Target, a WGR domain-containing protein from Corallococcus: MSHFLANEALRSVVLYHPKPTEGWRYAVYTRKGGILDGRLLDSTPSTSFDEAQARMEQKLVELFGRPSTLRWEETSPGWWTGEALDGEA

Starting design, an 82-residue minibinder: NMEDFVFKIGDEYLFPTEELKDFIKELAKEKSIDEIIEILKEMLKEVKEFREKNNEPDSLALNFAIKMLEKIIKELEKKIQQ

Backbone model:
């Protein structure tokens, strides 16, 4: 159990395939400008965005120690951006 | 040291961009622009070697760190030419 970003505020997340033949990668951006990136383990090129999104949101709970509310948009083909809504609360 | 600014955590990479900016601001209090450029060039070399060692050409964190260092170095080099 590691809440590595517990003292950080989420700004946004991207989810994408680095190549059409690979599974999903992600990058987590914090409001102070930190970037943490990695792969969604066990994802494949056929893993849907809905499944990748669900896994990513679980990963965010692990990183921050709390749930995040995100608005997701496909910002270019195969690239999805989730913007954090925690600033409205 | 690049070890203070880019981290490998399991299969993940972290680049805390504000800490790099703060580091450069602190260097500017005591070092010349030339000295800062040399430090940043060594850091750039270290990040590129780290990316190659880990075979991570697609890491957004590592690639952003490289692009940020290159941009800052270029901007500082322009200041020397003035």
């Amino acid at each position: 159990m590691s809440h590595f970003l517990a003292n950080e505020a989420l700004r946004s997340v991207v989810l994408y395939h680095p190549k059409p033949t690979e599974g999903w990668r992600y990058a987590v951006y914090t409001r102070k400008g930190g970037i943490l990136d990695g792969r969604l383990l066990d994802s494949t090129p056929s893993t849907s965005f809905d499944e990748a999104q669900a896994r990513m949101e679980q990963k965010l709970v692990e990183l921050f120690g709390r749930p995040s509310t995100l608005r997701w948009e496909e910002t270019s083909p195969g690239w999805w951006t989730g913007e954090a809504l925690d600033g409205e609360a | 040291n690049m070890e203070d600014f880019v981290f490998k955590i399991g299969d993940e990479y972290l680049f805390p961009t504000e800490e790099l900016k703060d580091f450069i601001k602190e260097l500017a209090k005591e070092k010349s622009i030339d000295e800062i450029i040399e430090i940043l060039k060594e850091m750039l070399k270290e990040v590129k070697e780290f990316r190659e060692k880990n075979n991570e050409p697609d890491s957004l964190a590592l690639n952003f760190a490289i692009k940020m260092l290159e941009k800052i170095i270029k901007e500082l080099e322009k200041k020397i030419q003035q």

The site lay along a target strand containing I35, L36 and D37, with which binder Y13 and F15, in strand 2, paired through backbone hydrogen bonds. Binder I9 and L14 lay against target F4, while L60, A61 and F64 in helix 3 covered a patch formed by target Y16, A27, I35 and W79. Binder E12 and E56 formed salt bridges with target K59 and R25, respectively.

All structures and outcomes described here were computed from models of the interface, not measured. Each mutant carried substitutions in the binder and was compared with the best design so far.

The first mutant, Y to D at position 13 and D to E at position 58, was predicted to weaken binding. Y13 had paired with the backbone of target D37, and D58 had sat near target E22. The mutant could not be placed reliably, but an added or longer acidic side chain may have been unwelcome beside these acidic residues.

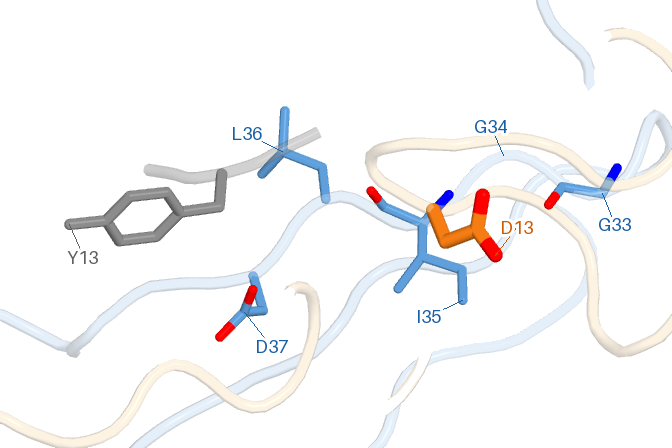
Y to D at position 13, overlaid on the earlier pose near target I35, L36 and D37, with the old side chain gray, the new one orange and target residues blue. In every panel, a dashed line is a polar contact in that particular model; the text counts only contacts that most of the models share.

With E to V at position 12, Y to H at position 13 and L to E at position 60, predicted affinity decreased. No dependable pose emerged. Valine could not reproduce the E12 salt bridge to target K59 or a side-chain hydrogen bond to target Y26, and glutamate put a charge where leucine had met target Y16, A27 and W79.

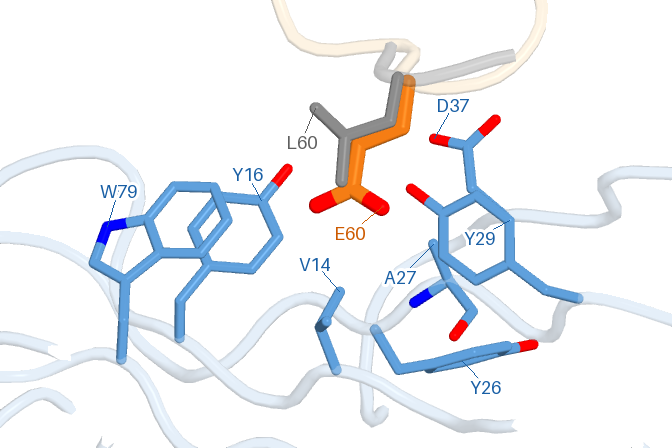
L to E at position 60, overlaid on the earlier pose near target Y16, A27 and W79.

Computed binding also went down with F to R at position 15 and L to N at position 60. F15 had paired with the backbone of target I35, and L60 had covered a largely nonpolar surface. The new pose was uncertain, though losing hydrophobic side chains at either position was a plausible cause.

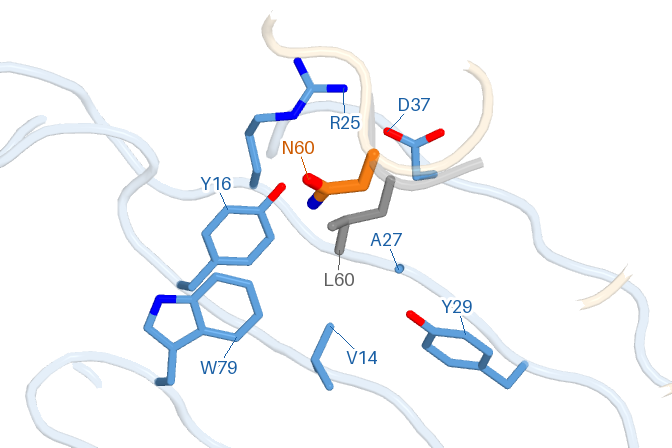
L to N at position 60, overlaid on the earlier pose near target Y16, A27 and W79.

Substituting I to K at position 9 and D to E at position 34 left predicted affinity about the same. I9 had rested against target F4, whereas D34, in helix 2, had no stable target contact. Without a trustworthy pose, it remained unclear how lysine was accommodated.

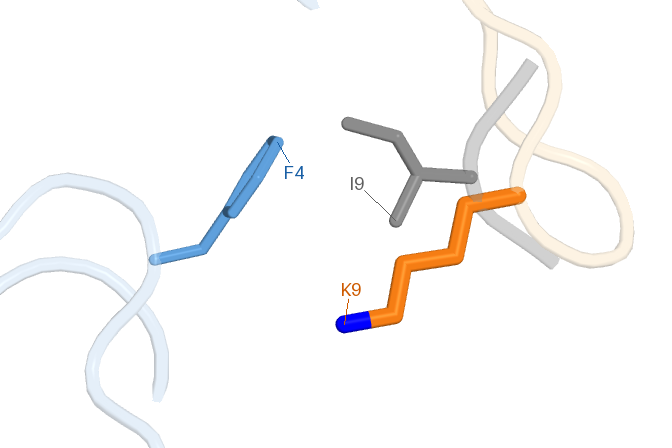
I to K at position 9, with target F4.

The combination of L to M at position 14, P to Q at position 16 and A to N at position 61 was predicted to diminish binding, and its placement was unresolved. L14 had contacted target F4 and L36, while P16 only grazed target G34. A61 had sat against target I35 with its backbone hydrogen-bonded to target D37, perhaps leaving little room for asparagine.

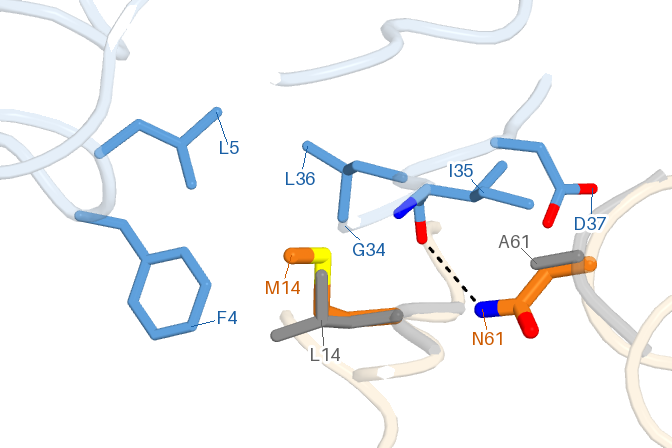
L to M at position 14 and A to N at position 61, with target F4, I35, L36 and D37.

The modelled interface deteriorated with T to A at position 17 and S to F at position 59. T17 had hydrogen-bonded to the backbone of target G33, and S59 to target D37. Both substitutions removed a hydroxyl group, a possible explanation that could not be checked because the pose was unreliable.

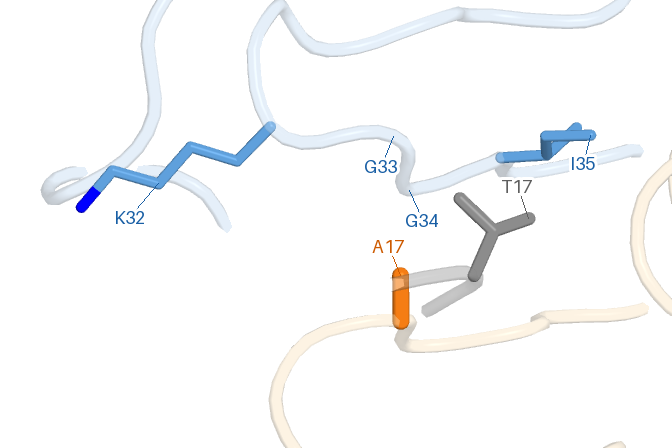
T to A at position 17, with target K32, G33, G34 and I35.

For D to L at position 11 with Y to P at position 13, predicted affinity fell. D11 had only brushed target D37, G38 and L41. No convincing pose was found, but proline lacks a backbone amide hydrogen and fits strands poorly, so it may have disrupted pairing with target D37.

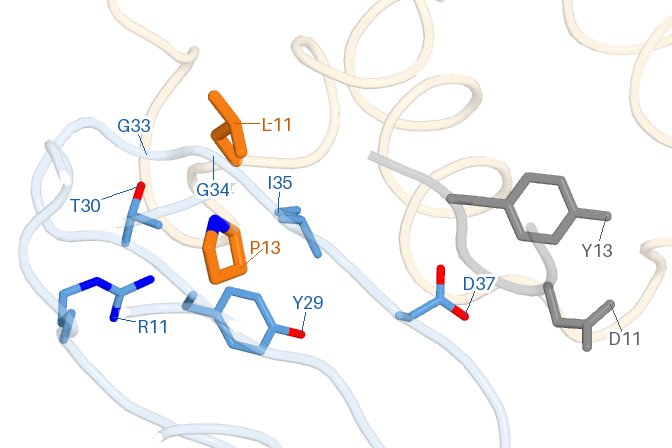
D to L at position 11 and Y to P at position 13, overlaid on the earlier pose near target I35 and D37.

Pairing E to D at position 56 with A to N at position 61 was predicted to weaken binding. The shorter aspartate might have reached target R25 less easily, and asparagine might have crowded target I35. The geometry was too uncertain to distinguish these possibilities.

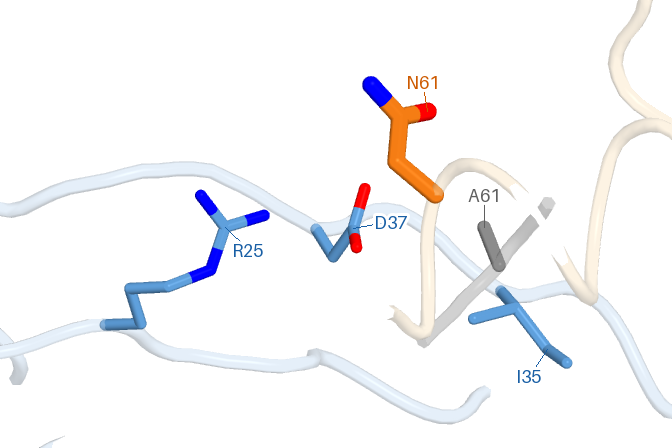
A to N at position 61, with target R25, I35 and D37.

Computed binding went down with L to I at position 14 and D to L at position 58. L14 had lain against target F4 and L36, and D58 against target P18. Leucine removed the like-charge pairing with target E22 without any net benefit. With no reliable pose, the contacts did not explain the decline.

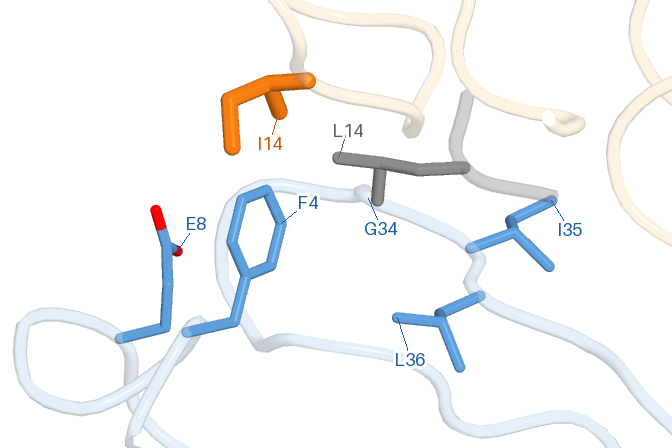
L to I at position 14, overlaid on the earlier pose near target F4 and L36.

With E to N at position 18 and E to K at position 30, both in helix 1, predicted affinity increased. E18 had rested against target K32, whereas N18 hydrogen-bonded to its backbone. Position 30 made no stable target contact in either form, and binder E56 gained a salt bridge to target R39. The new polar contacts may have contributed, although neither substitution was tested alone. Both were carried forward.

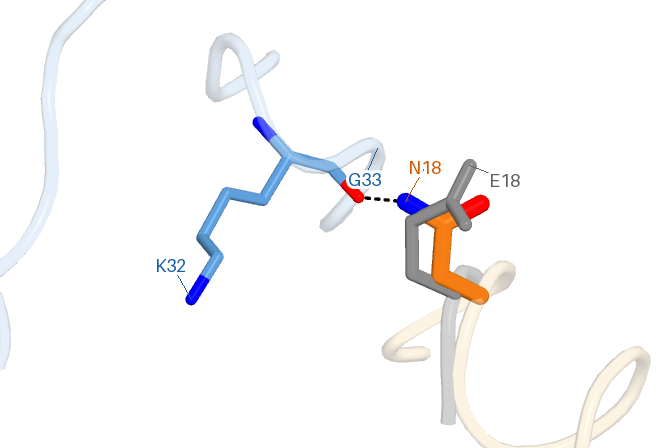
E to N at position 18, with target K32 and G33.

The modelled interface improved with L to T at position 14, P to S at position 16 and N back to E at position 18. T14 kept the contacts with target F4 and L36, and binder F7 now reached target F4 too. S16, like proline, only skimmed target G33 and G34, while E18 traded the hydrogen bond for packing against target K32. These changes offered no clear explanation, though removing proline might have relaxed strand 2. This mutant became the best design so far.

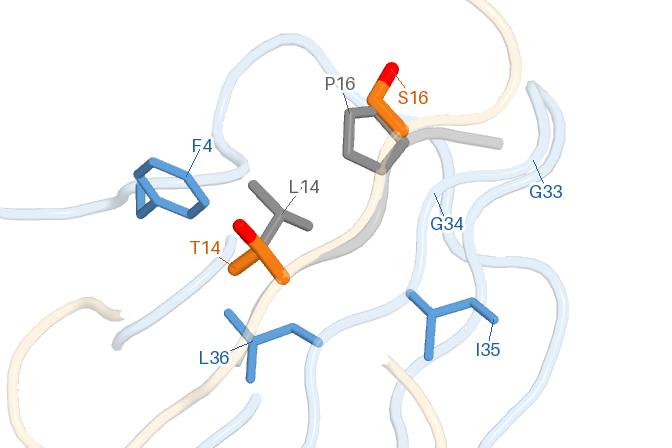
L to T at position 14 and P to S at position 16, with target F4, G33, G34 and L36.

Predicted affinity decreased sharply with F to I at position 7 and A to Y at position 61. The mutant could not be positioned with confidence. Isoleucine removed the aromatic ring that had met target F4, and tyrosine was probably too bulky for the space alanine had occupied beside target I35 and D37.

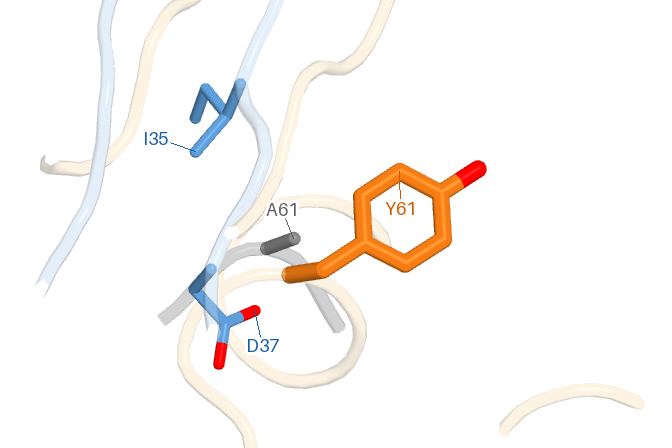
A to Y at position 61, overlaid on the earlier pose near target I35 and D37.

Substituting E to D at position 18 and E to G at position 56 was predicted to diminish binding greatly, and gave no dependable pose. Aspartate shortened the side chain that had lain against target K32. Glycine removed the carboxylate bridging target R25 and R39, arguably the more serious chemical loss.

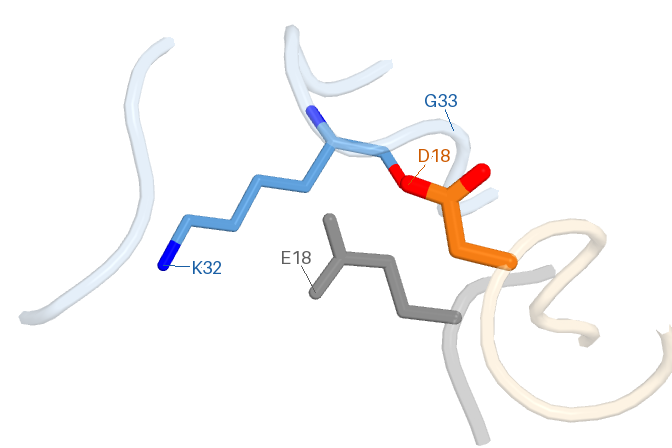
E to D at position 18, with target K32 and G33.

Computed binding was essentially unchanged by L to A at position 44, K to E at position 78 and Q to A at position 81. None of these helix positions contacted the target consistently before or after, which fitted the neutral result. The substitutions were not retained.

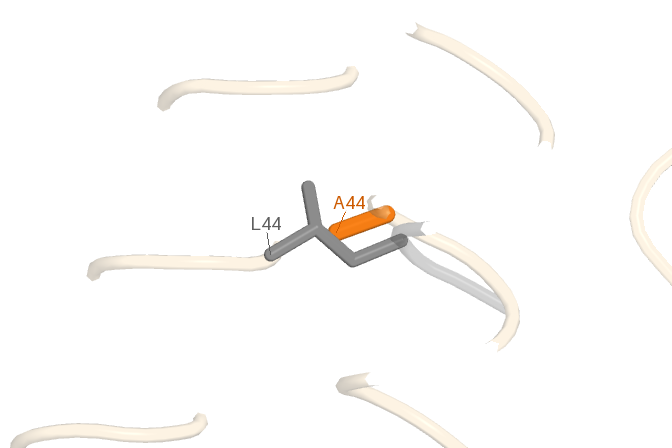
L to A at position 44, with no target residue near enough to be drawn.

The modelled interface deteriorated markedly with A to V at position 61 and F to M at position 64. V61 touched target L36 and D37 as well as I35, but M64 only grazed target Y29 and I35, where phenylalanine had packed against the latter. Binder T14 and L60 gained hydrogen bonds with target I35 and D37, respectively. However, T14 lost its packing against target F4 and L36, as did T17 against target G33. The new bonds apparently did not compensate for a shifted, looser fit.

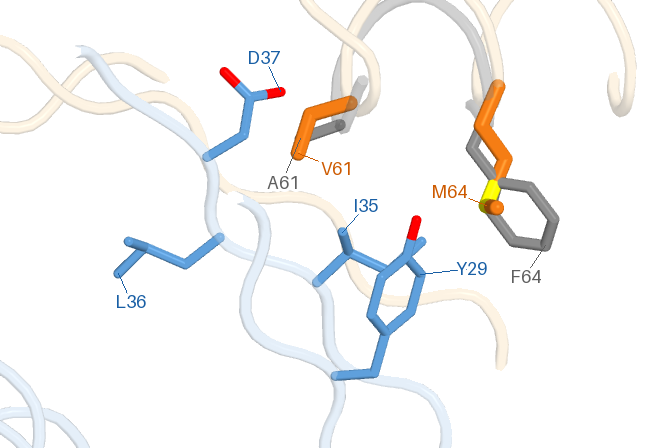
A to V at position 61 and F to M at position 64, with target Y29, I35, L36 and D37.

For E to F at position 18, E to L at position 56 and F to W at position 64, computed binding went down steeply. The pose was indeterminate. Acidic side chains had been removed from beside target K32, R25 and R39, and tryptophan may have been too large to sit on target I35.

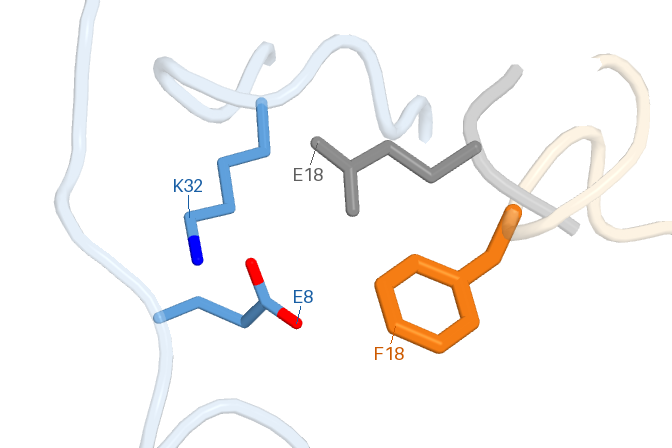
E to F at position 18, overlaid on the earlier pose near target E8 and K32.

Returning S to P at position 16, together with L to N at position 60, was predicted to weaken binding substantially. S16 had made little contact, while L60 had covered target Y16, A27 and W79. No reliable pose supported an explanation, but the result matched the earlier declines with polar residues at position 60.

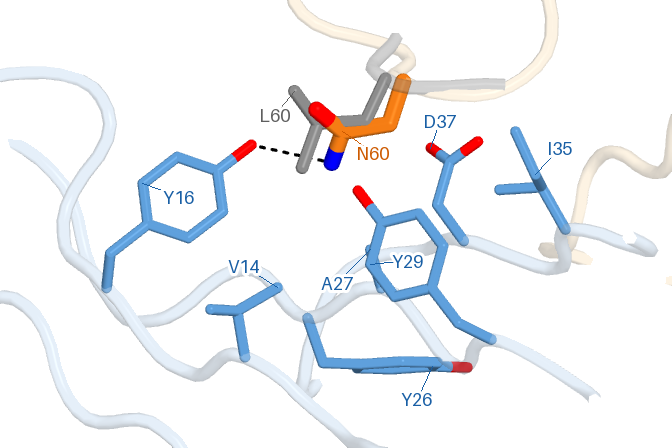
L to N at position 60, with target Y16, A27, Y29 and D37.

Substituting T back to L at position 14 and S to N at position 16 was predicted to boost binding greatly. N16 hydrogen-bonded to the backbone of target K32 and lay against target G34, where serine had scarcely made contact. L14 presented a larger nonpolar surface than threonine to target F4 and L36. Together these probably outweighed the lost packing of binder F7 on target F4 and binder T17 on target G33. Both substitutions were carried forward.

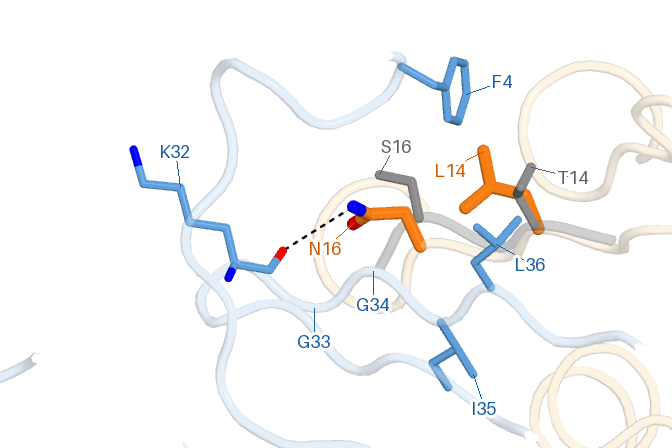
T to L at position 14 and S to N at position 16, with target F4, K32, G34 and L36.

With L to T at position 14 and V to I at position 47, predicted affinity decreased. T14 still met target F4 and L36, and binder F7 regained target F4, but binder E18 lost its contact with target K32. Position 47 had no stable target contact with either residue. This suggested that leucine suited position 14 better alongside N16, although an indirect effect of I47 could not be excluded.

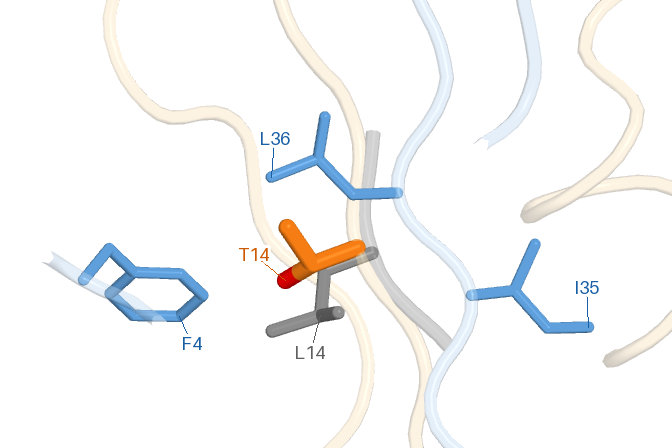
L to T at position 14, with target F4, I35 and L36.

The best design overall was the mutant combining L14 with N16: NMEDFVFKIGDEYLFNTEELKDFIKELAKKKSIDEIIEILKEMLKEVKEFREKNNEPDSLALNFAIKMLEKIIKELEKKIQQ

Its interface was modelled with confidence, and its predicted binding was far stronger than that of the starting design. It differed from the start only by P to N at position 16 and E to K at position 30.

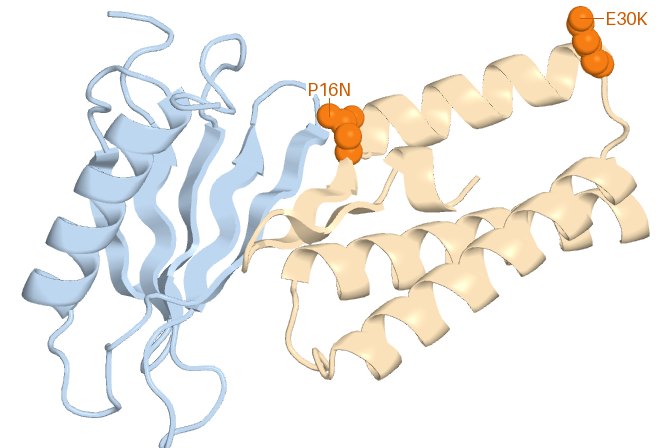
The final complex, with the target pale blue, the binder pale orange and side chains that differ from the start as orange spheres.

Overall, the predictions favored a binder that paired strand 2 with target I35 and D37 through the backbones of F15 and Y13. They favored asparagine at position 16, whose amide could reach the backbone of target K32, and leucine at position 14 against target F4 and L36. In helix 3, the preferred arrangement was a hydrophobic L60 on target Y16, A27 and W79, a small A61 beside target I35 and D37, and an aromatic F64 on target I35. The best design also kept glutamates at positions 12 and 56, facing target K59 and the R25 and R39 pair, and hydroxyl-bearing T17 and S59 next to target G33 and D37.

The predictions disfavored polar residues at position 60, anything larger than alanine at position 61, shortening or removing the acid at position 56, and replacing Y13 or F64. Because every mutant combined substitutions and many lacked a reliable pose, these preferences remained inferences, best supported at positions 56, 60 and 61, where several different replacements accompanied weaker predicted binding.